The target is an ATPase from a Verrucomicrobiales bacterium.

Target sequence: MKPIVMELELPVPRERVWQAITEPTQMREWYFGEMDDFRAEVGFETCFVVTCEGREFPHVWQVTEVVHEMRLAYGWRYEGFTGDSVVTWDLADAGAGTHLKLTHEILKPFPQDDPVFSHESCAGGWHYLLHESLQRYLAK

Starting nanobody, numbered sequentially along the chain: EVQLVESGGGLVQAGGSLRLFCAASGFSISPFFMAWLRQAPGKRREWVALITPSGSTYYADSVKDRFTISRDNAKNTVSLQMNSLKPEDTAIYFCARLVGERIDLWGQGTQVTVSS

In silico complex, binder last:
Amino acid sequence: MKPIVMELELPVPRERVWQAITEPTQMREWYFGEMDDFRAEVGFETCFVVTCEGREFPHVWQVTEVVHEMRLAYGWRYEGFTGDSVVTWDLADAGAGTHLKLTHEILKPFPQDDPVFSHESCAGGWHYLLHESLQRYLAK
Amino acid sequence: EVQLVESGGGLVQAGGSLRLFCAASGFSISPFFMAWLRQAPGKRREWVALITPSGSTYYADSVKDRFTISRDNAKNTVSLQMNSLKPEDTAIYFCARLVGERIDLWGQGTQVTVSS
């Protein structure tokens, strides 16, 4: 399966970006408002349900890698659905700002007959989250 | 400001055809899944058709082979061609933008009424 890769330059320091992707109070503002708790600790598991038009998408994440202010990775699956994936955030300095690279790798296919789980749907979701939502949040 | 505006609704006799249009402003539709949903009086809103950025299409069973969704990224529009219309297709039709599994932007809707 071809991974989704998104890269962008952010005009804030790595520390600020790290806080935005690891602190649940911030993550609820730009990422998932349904999120309960999150800690950037290997093995930490969080579950939250996204509901749209009567459909439930119970997200399950488990943190697999943490390098403070440089790398965060977690498994991403949905309870009750087939499929498994890993999301990796890589941060590097870019002058006074940050270069962010997001990689979402599919390890086992999600349901193939549901367009919500398609590669295009996932890529569109990341495009919105990174190029619109996160950038808007950090510009405050 | 971002918005979606539907048009093209109206009254049509059963067996007839109608084409709905959705114009987006304030953003480009290019990277997004776009959809049509509908809501009949007293009923739950239901999915009708969906089109991906690459042009792949998906339809609810009740409209399959009668309705065709299309997009024109250059004009920033989505359309729904509705053929062989039935009284049960009577509803307000909404255009929507999807981000992942969510709809994050809705139009105001356009009424379609199919008389028997």

All structures and binding changes described here are computed predictions, not measurements.

Problem: The starting binder has no reliably modelled position on the target, so it has no contacts to go by. What follows from F32->Y in its CDR1 and T52->A in its CDR2?

Solution: Predicted binding is greatly improved, and this variant becomes the working design. Binder Y32 lies against target G124 and Y128 and hydrogen-bonds to H127 and E132, while A52 grazes target E120. The added hydroxyl may help anchor CDR1 on this helical surface, though the effects of the two edits cannot be separated here.

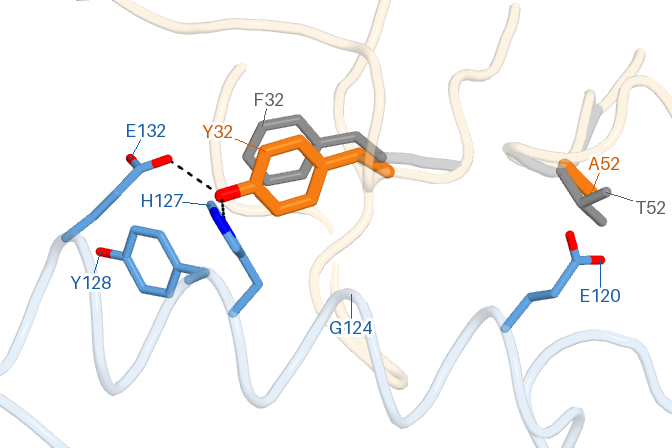
F32->Y and T52->A near target E120, G124, H127, Y128 and E132, with old side chains gray, new ones orange and target residues blue. Each close-up shows one of several predicted models, with close polar atoms joined by dashes; some don't hold up in repeat predictions, and the text doesn't count them.

Problem: In CDR3, binder R97 rests on target Y128 and forms a salt bridge with E132. How does R97->K fare?

Solution: The predicted loss is large, so R97 stays. The variant has no dependable docking position. Lysine keeps the charge, which suggests that arginine's reach or its flat guanidinium group also matters.

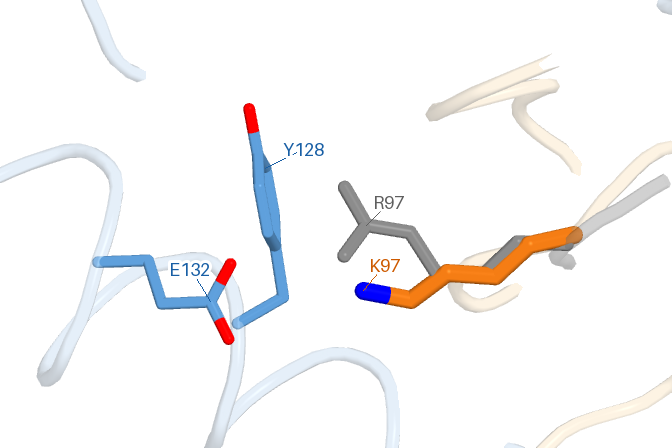
R97->K with target Y128 and E132.

Problem: Binder F33 in CDR1 contacts target E120 and S121, and I103 in CDR3 contacts target C52. What do F33->I and I103->S do together?

Solution: They are predicted to diminish binding sharply, and neither is kept. No reliable complex emerges. Losing the aromatic ring, putting a small polar residue in a nonpolar contact, or both could be responsible.

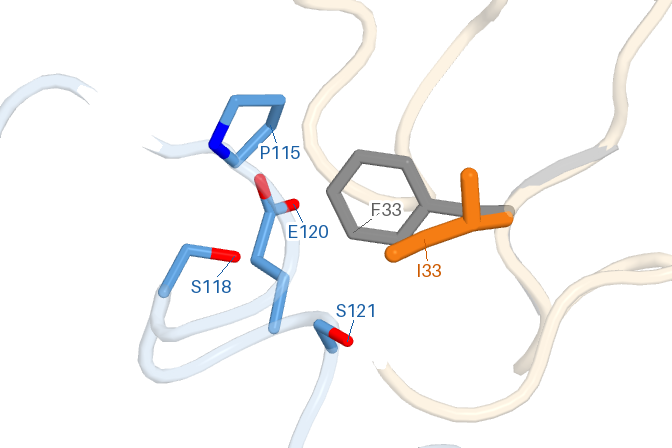
F33->I, overlaid on the earlier design's pose, with target P115, S118, E120 and S121.

Problem: Binder P31 in CDR1 sits against target H127. What is the effect of P31->V?

Solution: The edit is computed to be favorable, and V31 joins the working design. Valine touches the same histidine, so the contacts do not explain the gain. Removing proline's backbone constraint may let the loop settle more comfortably.

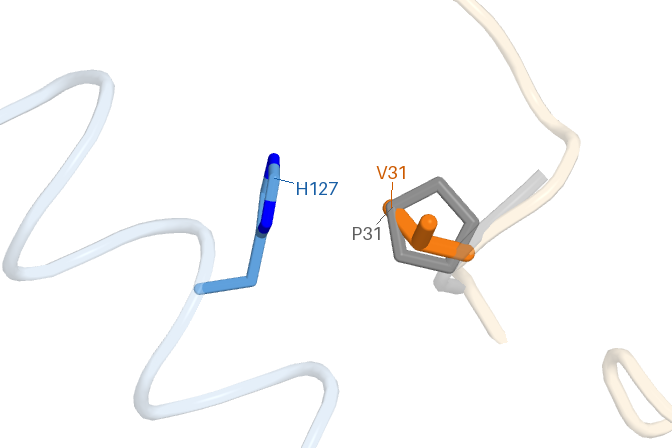
P31->V beside target H127.

Problem: Binder F33 meets target E120 and S121, while R97 engages target Y128 and E132. What happens with F33->Y and R97->N?

Solution: Predicted binding is strongly reduced, and both edits are dropped. Y33 keeps the old contacts, reaches target P115 and hydrogen-bonds to S118. Binder I103 also gains contact with target E53, and D104 with target Y128. N97, however, has no stable partner. The lost salt bridge plausibly outweighs these additions, although Y33 may carry its own cost.

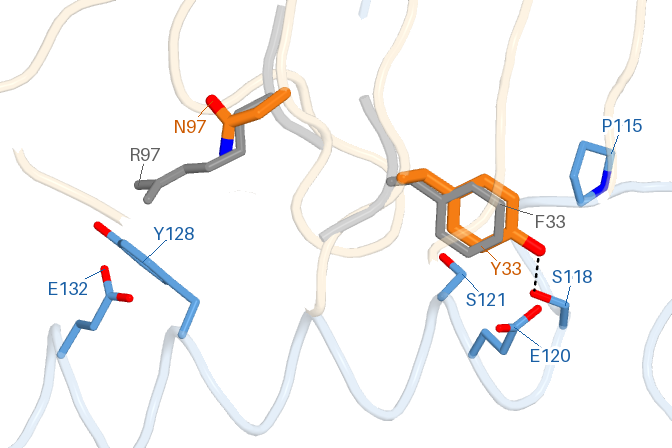
F33->Y and R97->N with target P115, S118, E120, S121, Y128 and E132.

Problem: In CDR2, binder P53 leans on target E120. What does P53->L bring?

Solution: It brings a large predicted loss, and P53 remains. The binder can no longer be placed with confidence. This proline may hold the CDR2 turn in shape, or leucine may be too bulky for the site.

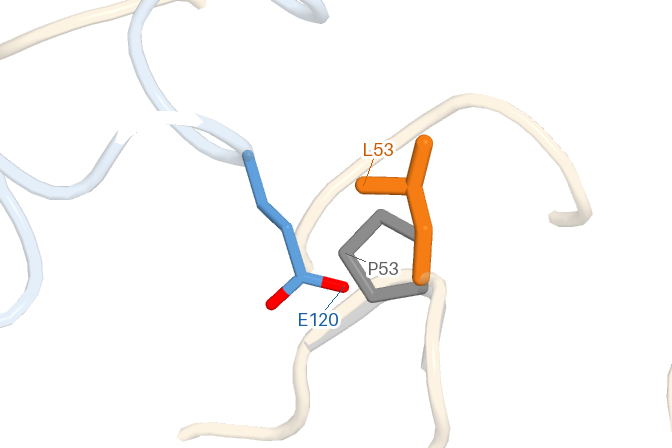
P53->L beside target E120.

Problem: Binder Y58 in CDR2 lies against target P115. How does the design respond to Y58->F?

Solution: Removing the hydroxyl is computed to be highly unfavorable, so Y58 is retained. F58 still meets target P115, but binder framework residue L37 loses contact with target E53. The binder may shift as a whole, though the local contacts do not account for so large an effect.

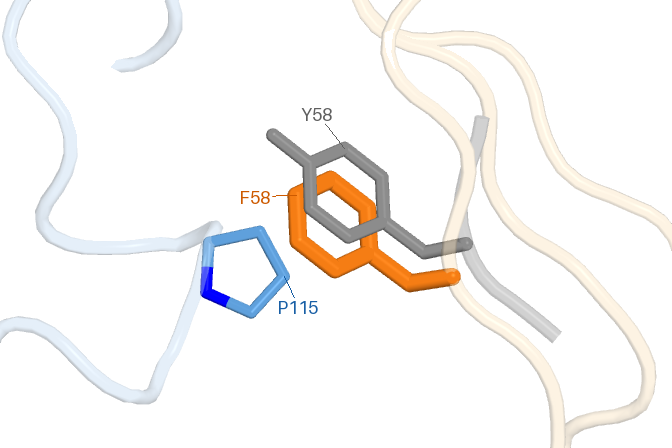
Y58->F beside target P115.

Problem: In CDR2, binder A52 brushes target E120, and S54 hydrogen-bonds to that glutamate through both backbone and side chain. What results from A52->G with S54->L?

Solution: Predicted binding falls steeply, and the working design stands. The variant finds no well-defined placement. Leucine cannot replace serine's side-chain hydrogen bond, and glycine may loosen the loop, so either edit could contribute.

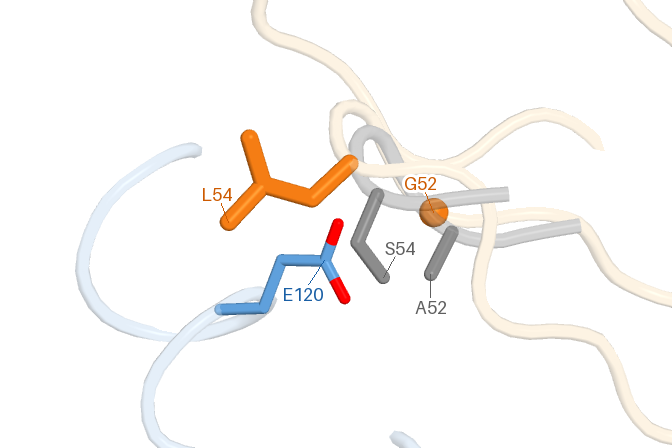
A52->G and S54->L near target E120.

Problem: In CDR3, binder V99 contacts target G125 and Y128, while R102 forms a salt bridge with target E34 and touches V50. How do V99->I and R102->M fare?

Solution: The pair is predicted to diminish binding greatly and is discarded. Its docking is too uncertain to assign contacts. Methionine has no charge to pair with target E34, a likely cost, and isoleucine might also crowd the target helix.

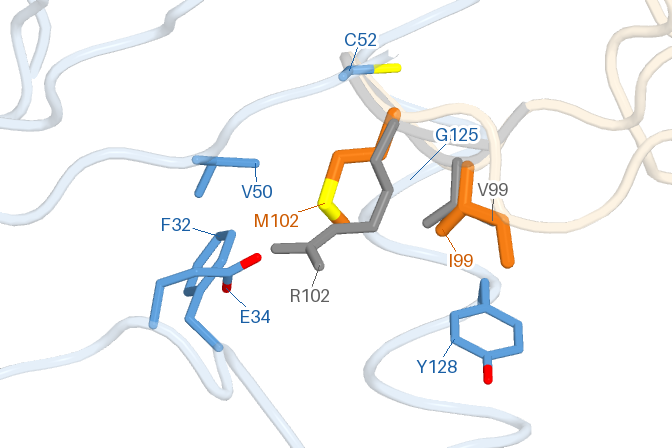
V99->I and R102->M with target F32, E34, V50, C52, G125 and Y128.

Problem: Binder R102 engages target E34 and V50, and its neighbor I103 rests on target C52. What comes of R102->P with I103->S?

Solution: A large predicted loss follows, and neither edit carries forward. No trustworthy bound arrangement is found. The variant gives up both a charge and a nonpolar side chain, and proline may distort CDR3, but their shares of the loss are unknown.

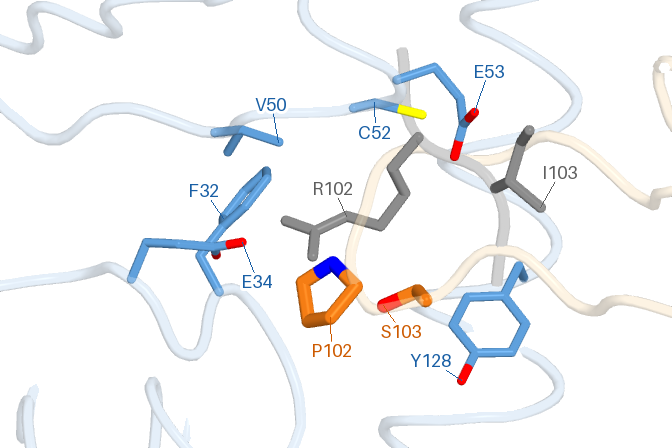
R102->P and I103->S, overlaid on the earlier design's pose, with target F32, E34, V50, C52, E53 and Y128.

Problem: Binder D104 in CDR3 makes only glancing contact with target Y128. What does D104->N do?

Solution: It is predicted to boost binding, and N104 enters the working design. Asparagine settles against target Y128, although binder V99 loses contact with target G125. A neutral amide is probably easier than a carboxylate to hold against an aromatic ring.

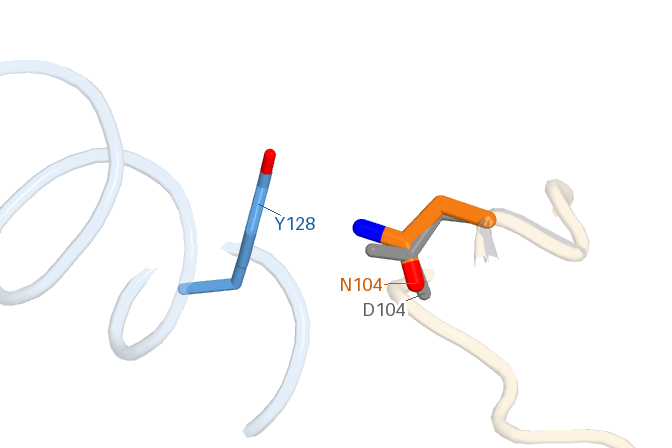
D104->N beside target Y128.

Problem: Binder G100 in CDR3 skims target V116, S121 and G125. Binder R102 now pairs with target E34, touches target F32 and V50, and hydrogen-bonds to the backbone of target Y31. What is the effect of G100->A with R102->K?

Solution: Predicted binding is reduced, so both edits are set aside. A100 makes the same light contacts as glycine. K102 keeps target E34 and V50 but loses target Y31 and F32. Elsewhere, binder Y32 gains a hydrogen bond to target H127, and V99 regains target G125. Arginine's extra interactions may be the difference, though a cost from alanine is not excluded.

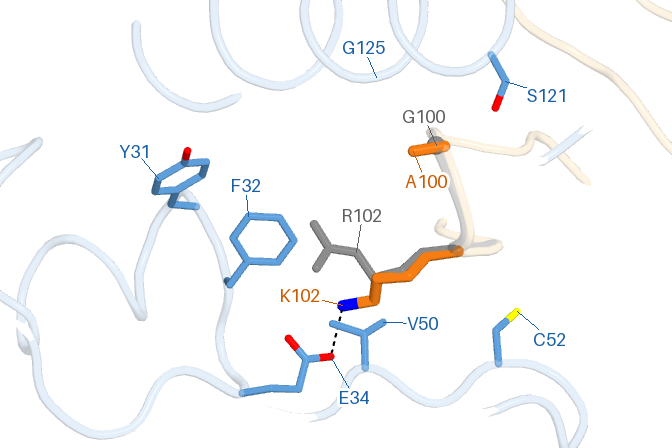
G100->A and R102->K with target Y31, F32, E34, V50, C52, S121 and G125.

Problem: Binder L98 in CDR3 has no consistent contact with the target. What happens with L98->G?

Solution: The edit is computed to be very unfavorable, and L98 stays. The complex is no longer reliably modelled. Leucine probably supports the loop's shape, while flexible glycine could leave the neighboring contact residues poorly positioned.

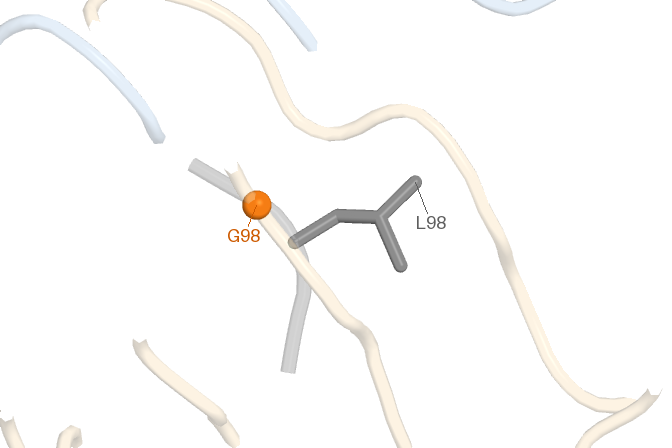
L98->G, with no target residue near enough to draw.

Problem: Binder F33 now lies across target P115, E120 and S121, and V99 touches target Y128. What do F33->T and V99->M produce?

Solution: They produce a large predicted loss and are not adopted. T33 hydrogen-bonds to target S121 but lacks the ring's packing, while M99 meets target G125 and Y128. Binder R45 and W47 gain contacts with target E53 and R55, respectively. Meanwhile, binder V31 leaves target H127, Y32 leaves target Y128, and S54 loses a hydrogen bond to target E120. This pattern suggests that one or both edits tilt the binder away from its CDR1 and CDR2 anchors.

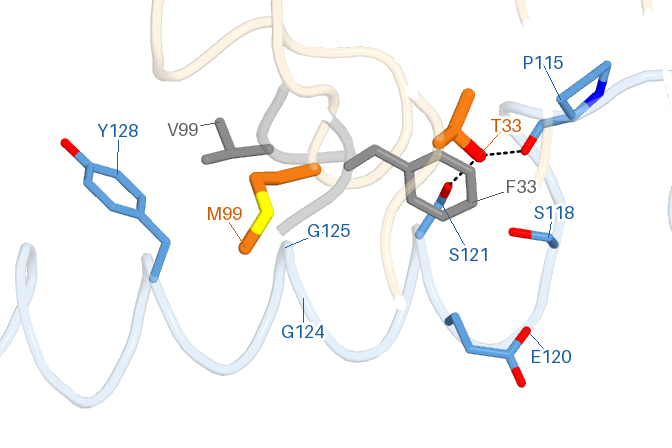
F33->T and V99->M with target P115, S118, E120, S121, G124, G125 and Y128.

Problem: Binder S56 in CDR2 has no lasting partner on the target. How does S56->R fare?

Solution: Predicted binding is essentially unchanged, and the working design keeps S56. Arginine finds no lasting partner either, so its charge presumably stays exposed to solvent.

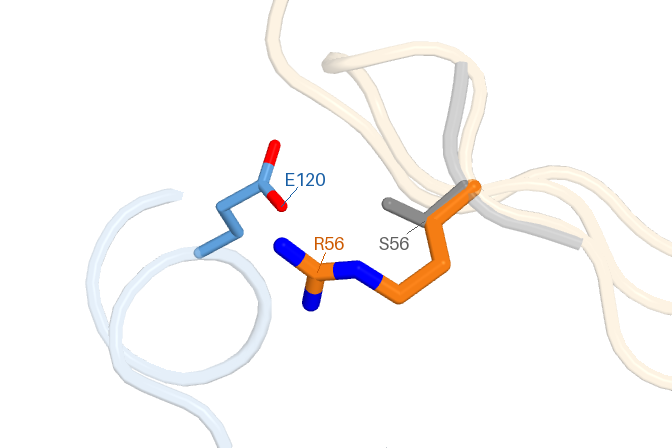
S56->R with target E120.

Problem: Binder A52 lightly touches target E120, and N104 rests on target Y128. What follows when A52->T and N104->D restore the starting residues?

Solution: Predicted binding is greatly reduced, so A52 and N104 remain. T52 hydrogen-bonds to target E120, while D104 only grazes target Y128. Binder V99 regains target G125, but R102 loses its bond to the backbone of target Y31. Aspartate at 104 was already less favorable on its own, and the larger loss here suggests that threonine adds a cost despite its hydrogen bond.

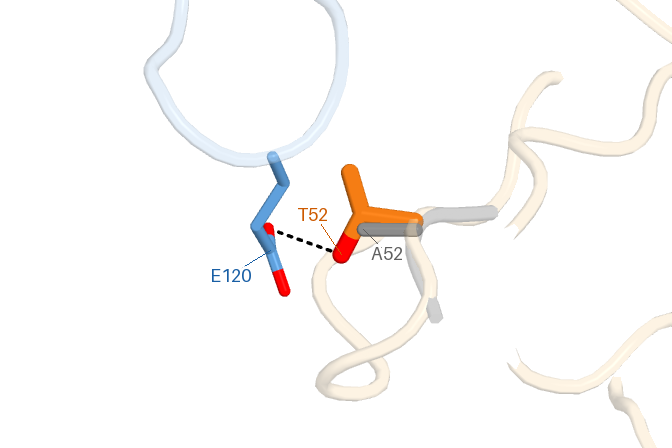
A52->T beside target E120.

The best design overall carries F32->Y, T52->A, P31->V and D104->N, and its predicted binding is greatly improved over the start, with a confidently modelled interface.

Final sequence: EVQLVESGGGLVQAGGSLRLFCAASGFSISVYFMAWLRQAPGKRREWVALIAPSGSTYYADSVKDRFTISRDNAKNTVSLQMNSLKPEDTAIYFCARLVGERINLWGQGTQVTVSS

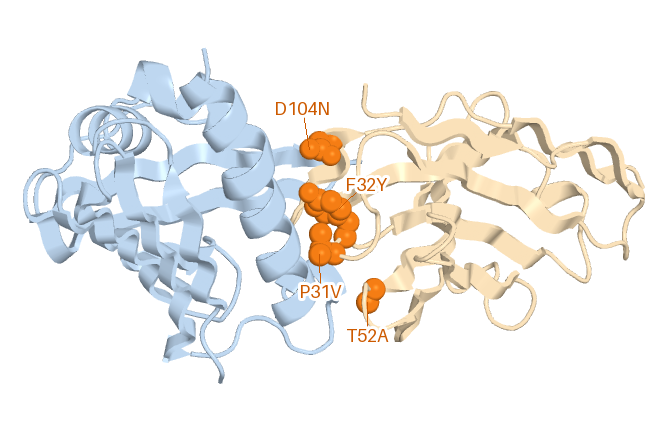
The whole final complex, with the target pale blue, the binder pale orange and side chains that differ from the start as orange spheres.

The predictions favor a binder that covers the target's helical surface from P115 to E132 with close packing and well-placed polar groups. In CDR1, that means valine at 31 against target H127, tyrosine at 32 reaching target Y128 and E132, and phenylalanine at 33 over target P115, E120 and S121. In CDR2, they favor a small alanine at 52, proline at 53 and a hydrogen-bonding serine at 54 around target E120. Tyrosine at 58, hydroxyl included, joins binder L50 on target P115.

In CDR3, the favored design pairs arginines at 97 and 102 with target E132 and E34, and sets valine at 99 and a neutral amide at 104 against target Y128. Binder E101 meets target V50, F57 and H59, nonpolar I103 covers target C52, and framework L37, R45 and W106 surround target E53. E101 and the framework were never edited, and the preferences at binder positions 32, 33, 52, 54, 99, 102 and 103 rest on paired edits, so they are less certain.

The predictions argue against treating lysine as a substitute for either CDR3 arginine, replacing P53 with leucine, removing the Y58 hydroxyl, returning a negative charge to 104, or putting glycine at 98, even though that position has no steady partner on the target. Extra contacts alone are a poor guide, since several variants gain them and still lose predicted binding.